Researcher: A tyrosine stands out from one helix of the site, with histidines and acidic side chains nearby. The target is a DUF6933 domain-containing protein from Cytophagales.

Target sequence: MTNIYCTIKLEKLIGKGLISTEEISPSPIGNWNANLFSLNGRKCMILMNDISYYSLIFLDILKKDLINFQELFYHRLVDQFNYDNLNFSTDLSPTLLNTCKPNFIRTNNNRKVLGTMNEFIHDIKYLFHNEYNSNLKNIDINELNHNLTNNLVGALKPKQGDFGKPIEIMNILLQNMSDKL

Starting minibinder, two helices joined by a loop: NEEFQRQRDELDAQLADVDAQLAALFAEFADDDLSDEEFEEFASVYRVLKRQKKDLFAQAKEVREAENRAQ

How does the binder meet that tyrosine?

Modeller: Binder F39, A43, Y46 and R47 gather around it, at target Y126. Beside it, binder K50 and K53 pair with the target's acidic patch, E119 and D123, and farther along binder F57 rests against a target loop carrying F163. All structures and binding changes here are computed, not measured, and reflect how a prediction rates each variant's interface.

Researcher: Each step is compared with the working design, the best so far. What does E40H+Y46F do?

Modeller: The modelled interaction gets weaker. Binder F46 still lies against target D123 and Y126, but without a hydroxyl it cannot hydrogen-bond to D123. Binder R47 also loses its bond to Y126. Position 40 hardly touched the target, so I suspect the missing hydroxyl, though neither swap is isolated.

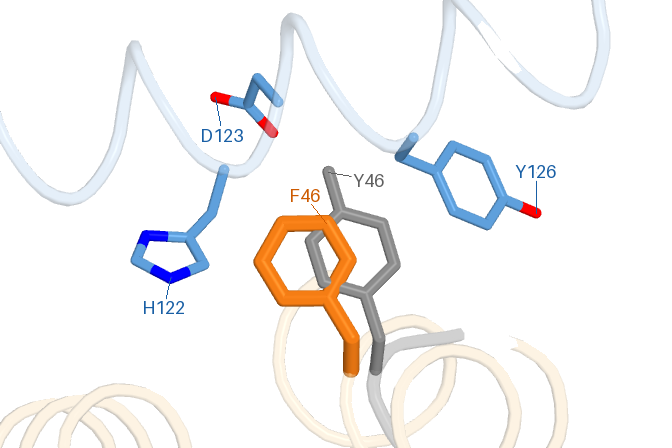
Y46F beside target H122, D123 and Y126, with the old side chain gray, the new one orange and target residues blue. The close-ups each come from a single predicted structure, whose polar contacts are dashed; the discussion ignores those that don't recur across predictions.

Researcher: And D32S+Y46L?

Modeller: Predicted affinity is far lower, and the binder has no reliable placement. Loop residue D32 had a salt bridge to target K125, which serine cannot form. Leucine at 46 lacks both ring and hydroxyl. Either loss could matter.

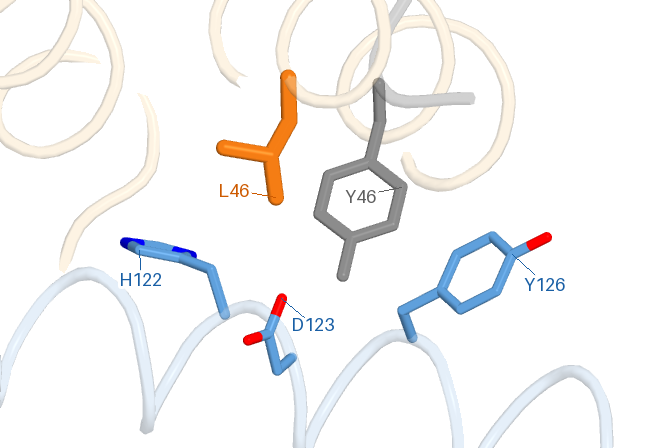
Y46L with target H122, D123 and Y126.

Researcher: What about D19K+F39T?

Modeller: The pair is predicted to diminish binding sharply, leaving the pose uncertain. Binder D19 sat near the like charge of target E119, so lysine looks sensible on paper. But threonine is much smaller than the F39 ring that covered target Y126 and H129, which may outweigh any electrostatic benefit.

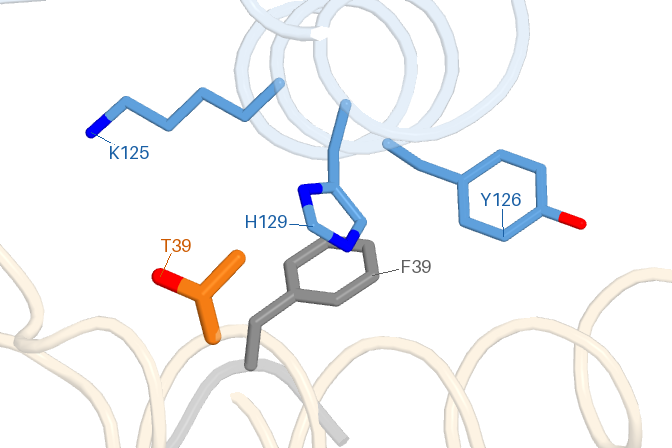
F39T near target K125, Y126 and H129.

Researcher: How does R8F+A30P fare?

Modeller: The modelled interaction gets stronger, and this becomes the working design. R8, on the first helix, had no stable contact, whereas F8 lies against target Q160 and G161. Binder Q5 and D9 gain hydrogen bonds to Q160 too. Glycine leaves backbone exposed, a plausible resting place for a ring. P30 makes no lasting contact but might stiffen the binder's loop.

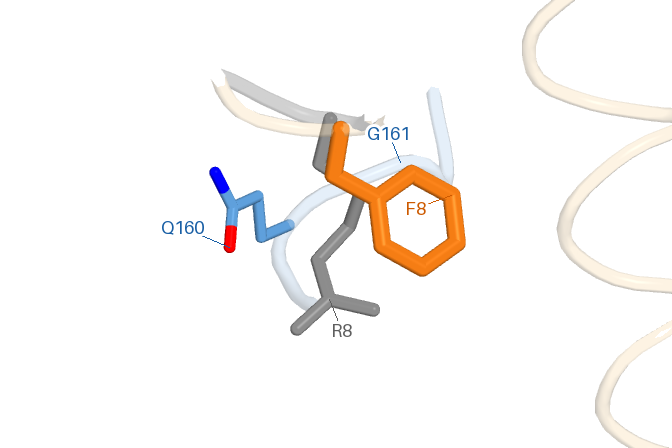
R8F alongside target Q160 and G161.

Researcher: Next is D36N+Y46I+K50R+F57L.

Modeller: That is expected to reduce affinity greatly, and no dependable pose emerges. Binder D36 was peripheral, but Y46 bonded to target D123, K50 bridged E119 and D123, and F57 contacted L152, G154 and F163. Two rings disappear and the positive charge changes shape, so the blame cannot be apportioned.

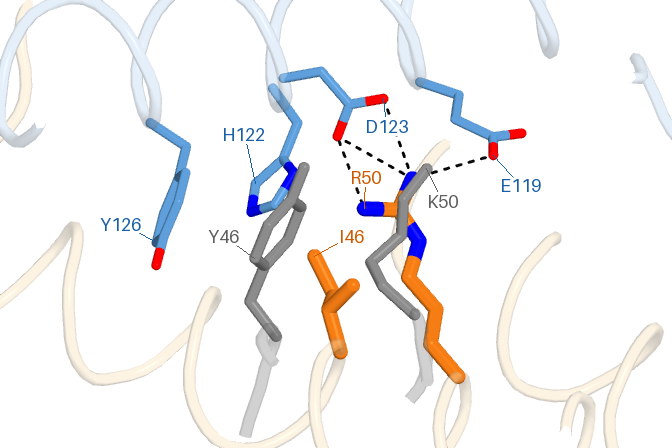
K50R and Y46I with target E119, H122, D123 and Y126.

Researcher: What happens with L22M+K50A?

Modeller: Predicted affinity drops steeply, with the binder's position unresolved. Its L22 only grazed target E119, while K50 made salt bridges to both E119 and D123. Alanine offers those carboxylates nothing, making it the likelier cause.

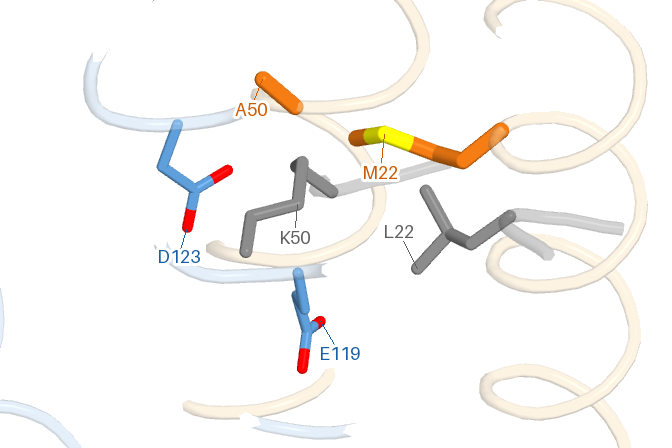
K50A and L22M near target E119 and D123.

Researcher: And F8L+F42M?

Modeller: The modelled interaction gets much weaker. Binder F8 lay on target Q160 and G161, and F42 on H122, but neither replacement holds a contact. Both remain hydrophobic, which suggests that a flat ring matters in at least one place.

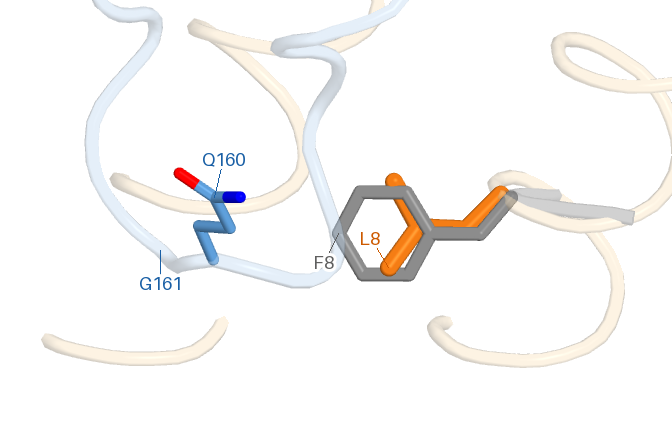
F8L beside target Q160 and G161.

Researcher: What of F26M+P30A+F42L+Y46F?

Modeller: Together they are predicted to diminish binding severely, and the pose is unreliable. Binder F26 and F42 both leaned on target H122, and both lose their rings. Position 46 loses its hydroxyl, and the loop its proline. Uncovering H122 may contribute, but that is an inference.

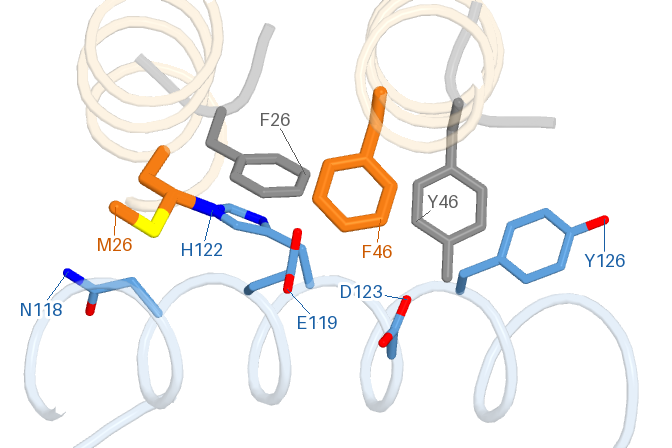
F26M and Y46F with target N118, E119, H122, D123 and Y126.

Researcher: How about F8Y+D12E+L22Y+A60Q?

Modeller: Predicted affinity is much lower. The binder shifts, and its Y8 meets target F163 instead of Q160 and G161. Binder E12 keeps the salt bridge to K157 and Q60 adds a hydrogen bond there, while Y22 just brushes D123. However, binder positions 5, 9 and 12 all lose their bonds to Q160. The larger side chains may not fit the earlier arrangement.

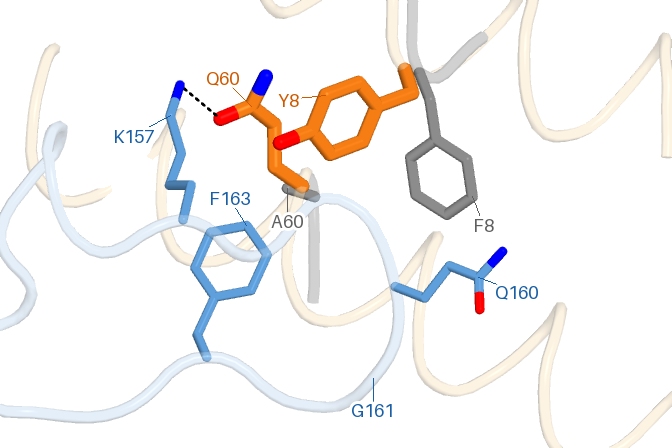
F8Y and A60Q among target K157, Q160, G161 and F163.

Researcher: Now F42W+R64E.

Modeller: This is expected to enhance affinity, and both swaps are carried forward. Binder W42 reaches target Y126 as well as H122, where phenylalanine met only H122. E64 gives up arginine's salt bridge to target D162 and its bond to the Q160 backbone, while binder D12 and L15 settle against L156. The broader ring is the likelier benefit, though it is not tested alone.

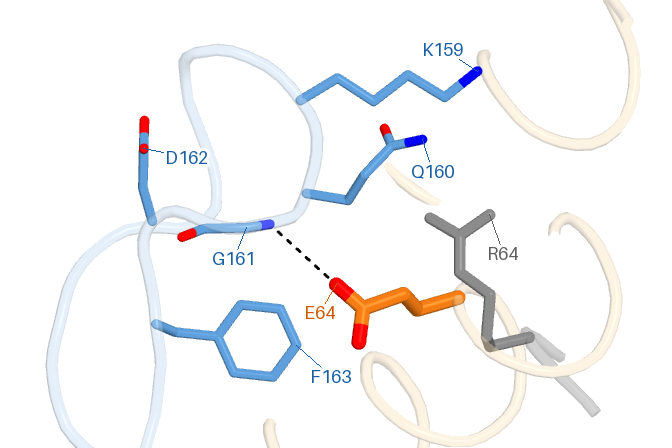
R64E near target K159, Q160, G161, D162 and F163.

Researcher: What does L15I+D36E do?

Modeller: Predicted affinity is essentially unchanged, so the working design stays. Binder I15 touches target L156 as leucine did. The longer E36 hydrogen-bonds to target H129, which aspartate only skimmed, but the new bond brings no evident net gain.

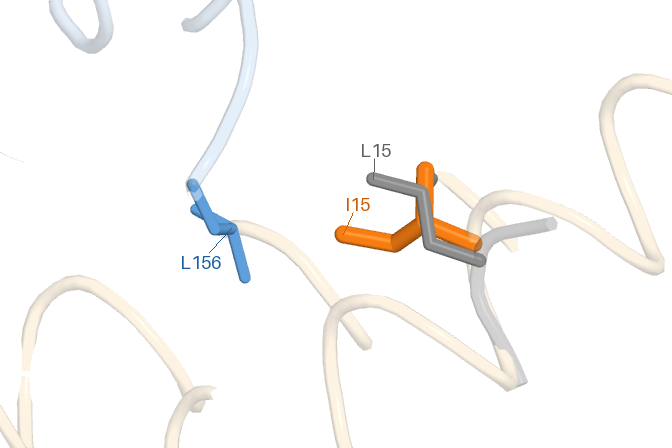
L15I beside target L156.

Researcher: And F29Y+K54R+A60S+E64R?

Modeller: The set is predicted to boost binding and becomes the working design. Restored R64 regains the target's D162 and Q160 backbone, despite lying near positive K159. Binder S60 sits against G161, where alanine touched L156 and F163, and binder D9 and D12 bond to Q160. Y29 keeps phenylalanine's contacts with target H122 and K125, and position 54 still has no stable partner. Arginine's return may help, but it shares the step with other swaps.

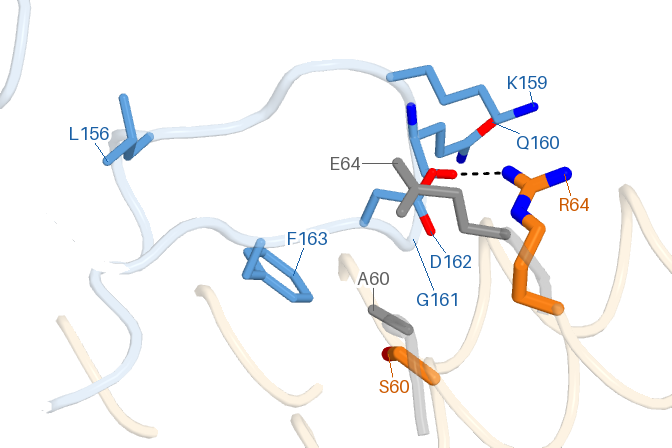
E64R and A60S with target L156, K159, Q160, G161, D162 and F163.

Researcher: What follows from D9E+D12N+L22I+F39L?

Modeller: A far weaker modelled interaction, with no trustworthy placement. Binder D9 and D12 bonded to target Q160, and neutral asparagine cannot keep D12's salt bridge to K157. L22 was marginal, but leucine at 39 removes the ring from target Y126 and H129. Both ends of the interface change, so the cause stays open.

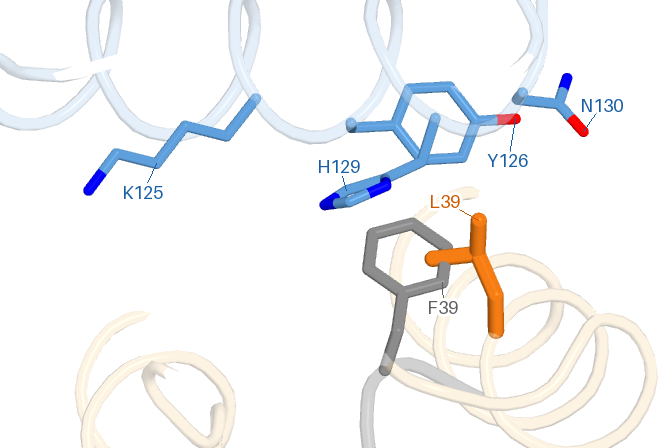
F39L near target K125, Y126, H129 and N130.

Researcher: How does R47F+F57Y compare?

Modeller: Predicted affinity is lower. Binder Y57 keeps the contacts with target L152, G154 and F163 and adds a bond to the G154 backbone. But F47 hardly reaches target Y126, which arginine both lay against and hydrogen-bonded to, and binder R64 loses its salt bridge. Those losses seem to outweigh the new bond.

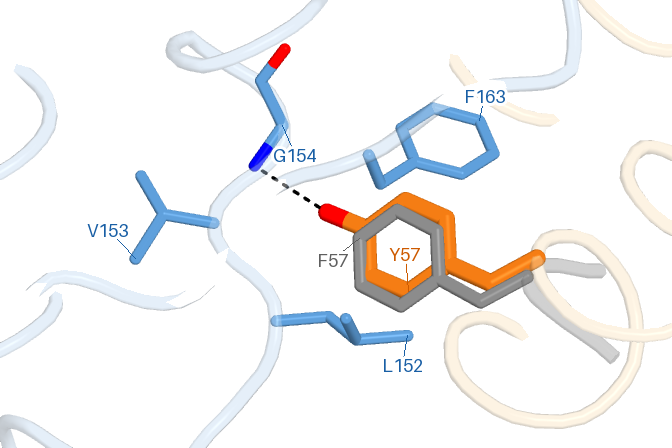
F57Y with target L152, V153, G154 and F163.

Researcher: What about F8Q+R64W?

Modeller: It is expected to reduce affinity substantially. Binder Q8 bonds to target K157 rather than covering Q160 and G161. W64 lies on that pair and bonds to the G161 backbone, but cannot form a salt bridge with D162. The first helix also loses its hydrogen bonds to Q160, perhaps because F8 helped position it.

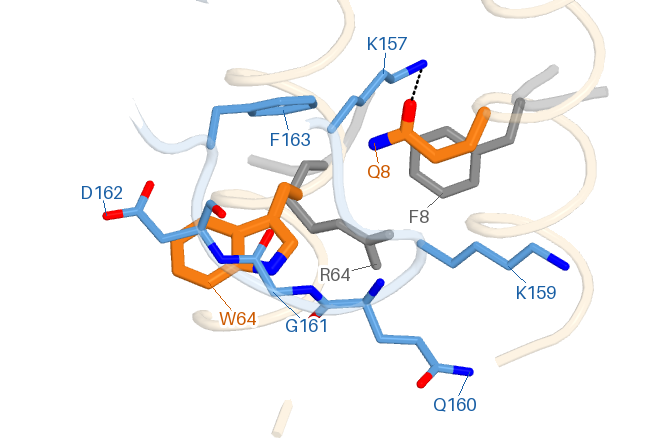
R64W and F8Q among target K157, K159, Q160, G161, D162 and F163.

Researcher: And Y29N+Y46W?

Modeller: The modelled interaction gets weaker. Binder W46 still bonds to target D123 and touches Y126, while position 29 trades ring contact with H122 and K125 for backbone hydrogen bonds. Binder D33 loses its bond to the target's N40 backbone, and R47 its bond to Y126. Keeping the D123 bond is apparently not enough.

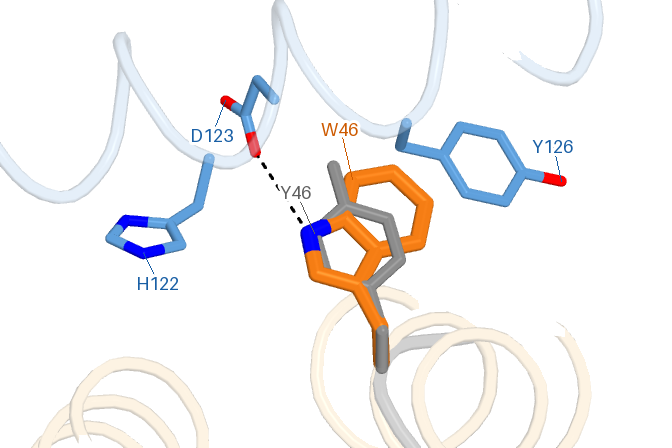
Y46W beside target H122, D123 and Y126.

Researcher: What does F8Q+Y29W+D36Y+S60L give?

Modeller: Much lower predicted affinity. Binder Q8 holds no contact, and the first helix again loses its bonds to target Q160. W29 moves from target H122 toward H129 while keeping K125, Y36 drops aspartate's bond to H129, and L60 meets F163 instead of G161. Removing F8 is a recurring suspect, though never a lone one.

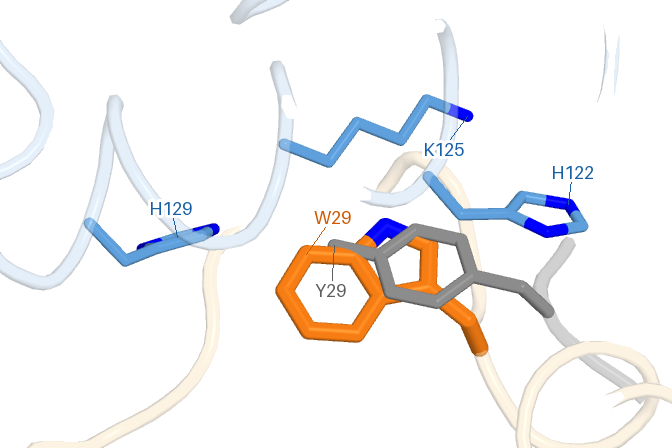
Y29W with target H122, K125 and H129.

Researcher: How about D12K+F39H+S60T+R64Y?

Modeller: These are predicted to diminish binding heavily, and the pose is in doubt. Lysine at 12 would put a like charge by target K157, and tyrosine at 64 forfeits the salt bridge to D162. Histidine makes the ring facing target Y126 smaller and more polar, while threonine adds bulk by G161. Any of these could contribute.

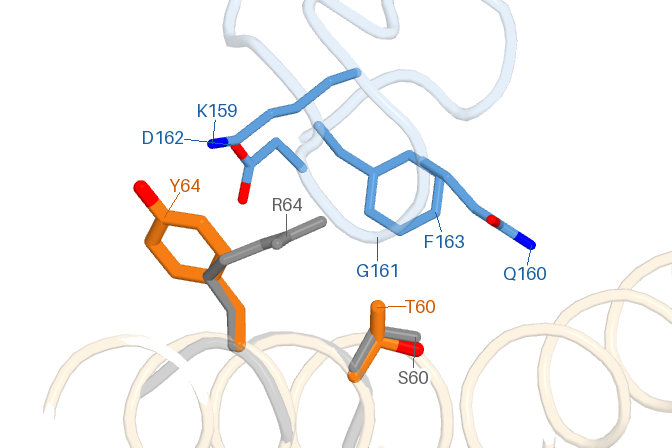
R64Y and S60T, laid onto the earlier design's pose, with target K159, Q160, G161, D162 and F163.

Researcher: Which design comes out best overall?

Modeller: The one carrying R8F+F29Y+A30P+F42W+K54R+A60S. Its predicted affinity is far higher than the start's, and its modelled interface is confident.

Final sequence: NEEFQRQFDELDAQLADVDAQLAALFAEYPDDDLSDEEFEEWASVYRVLKRQKRDLFAQSKEVREAENRAQ

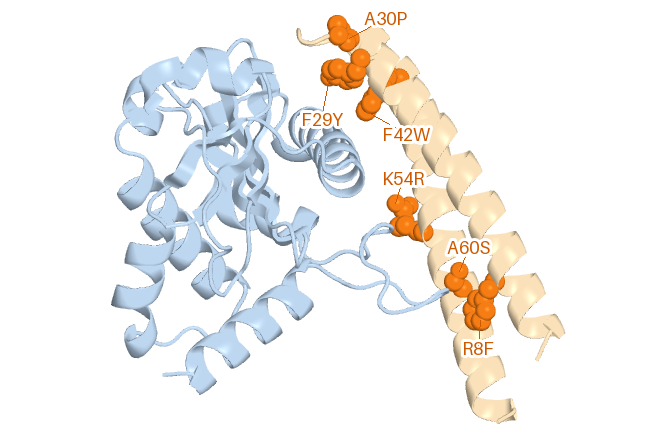
The final complex, with the target pale blue, the binder pale orange and side chains that differ from the start as orange spheres.

Researcher: So what does this target want from a binder?

Modeller: The predictions favor aromatic cover for the target helix bearing H122, Y126 and H129, supplied by binder F26, Y29, F39, W42 and Y46. Polar partners complete that patch: Y46's hydroxyl for target D123, R47 for Y126, and lysines at 50 and 53 for the acidic pair E119 and D123.

At the target's loop, they favor binder F8 over Q160 and G161, with Q5, D9 and D12 bonding to Q160. They also favor an acid at 12 for K157, a ring at 57 against F163, a small residue at 60, and probably arginine at 64 for D162. Conservative swaps at binder 15 and 36 appear tolerated.

They disfavor replacing the interface rings with aliphatic or small polar side chains, removing the charge at 12 or 50, and trading established contacts for an extra hydrogen bond. Since every step combines swaps, each preference for a single position remains an inference.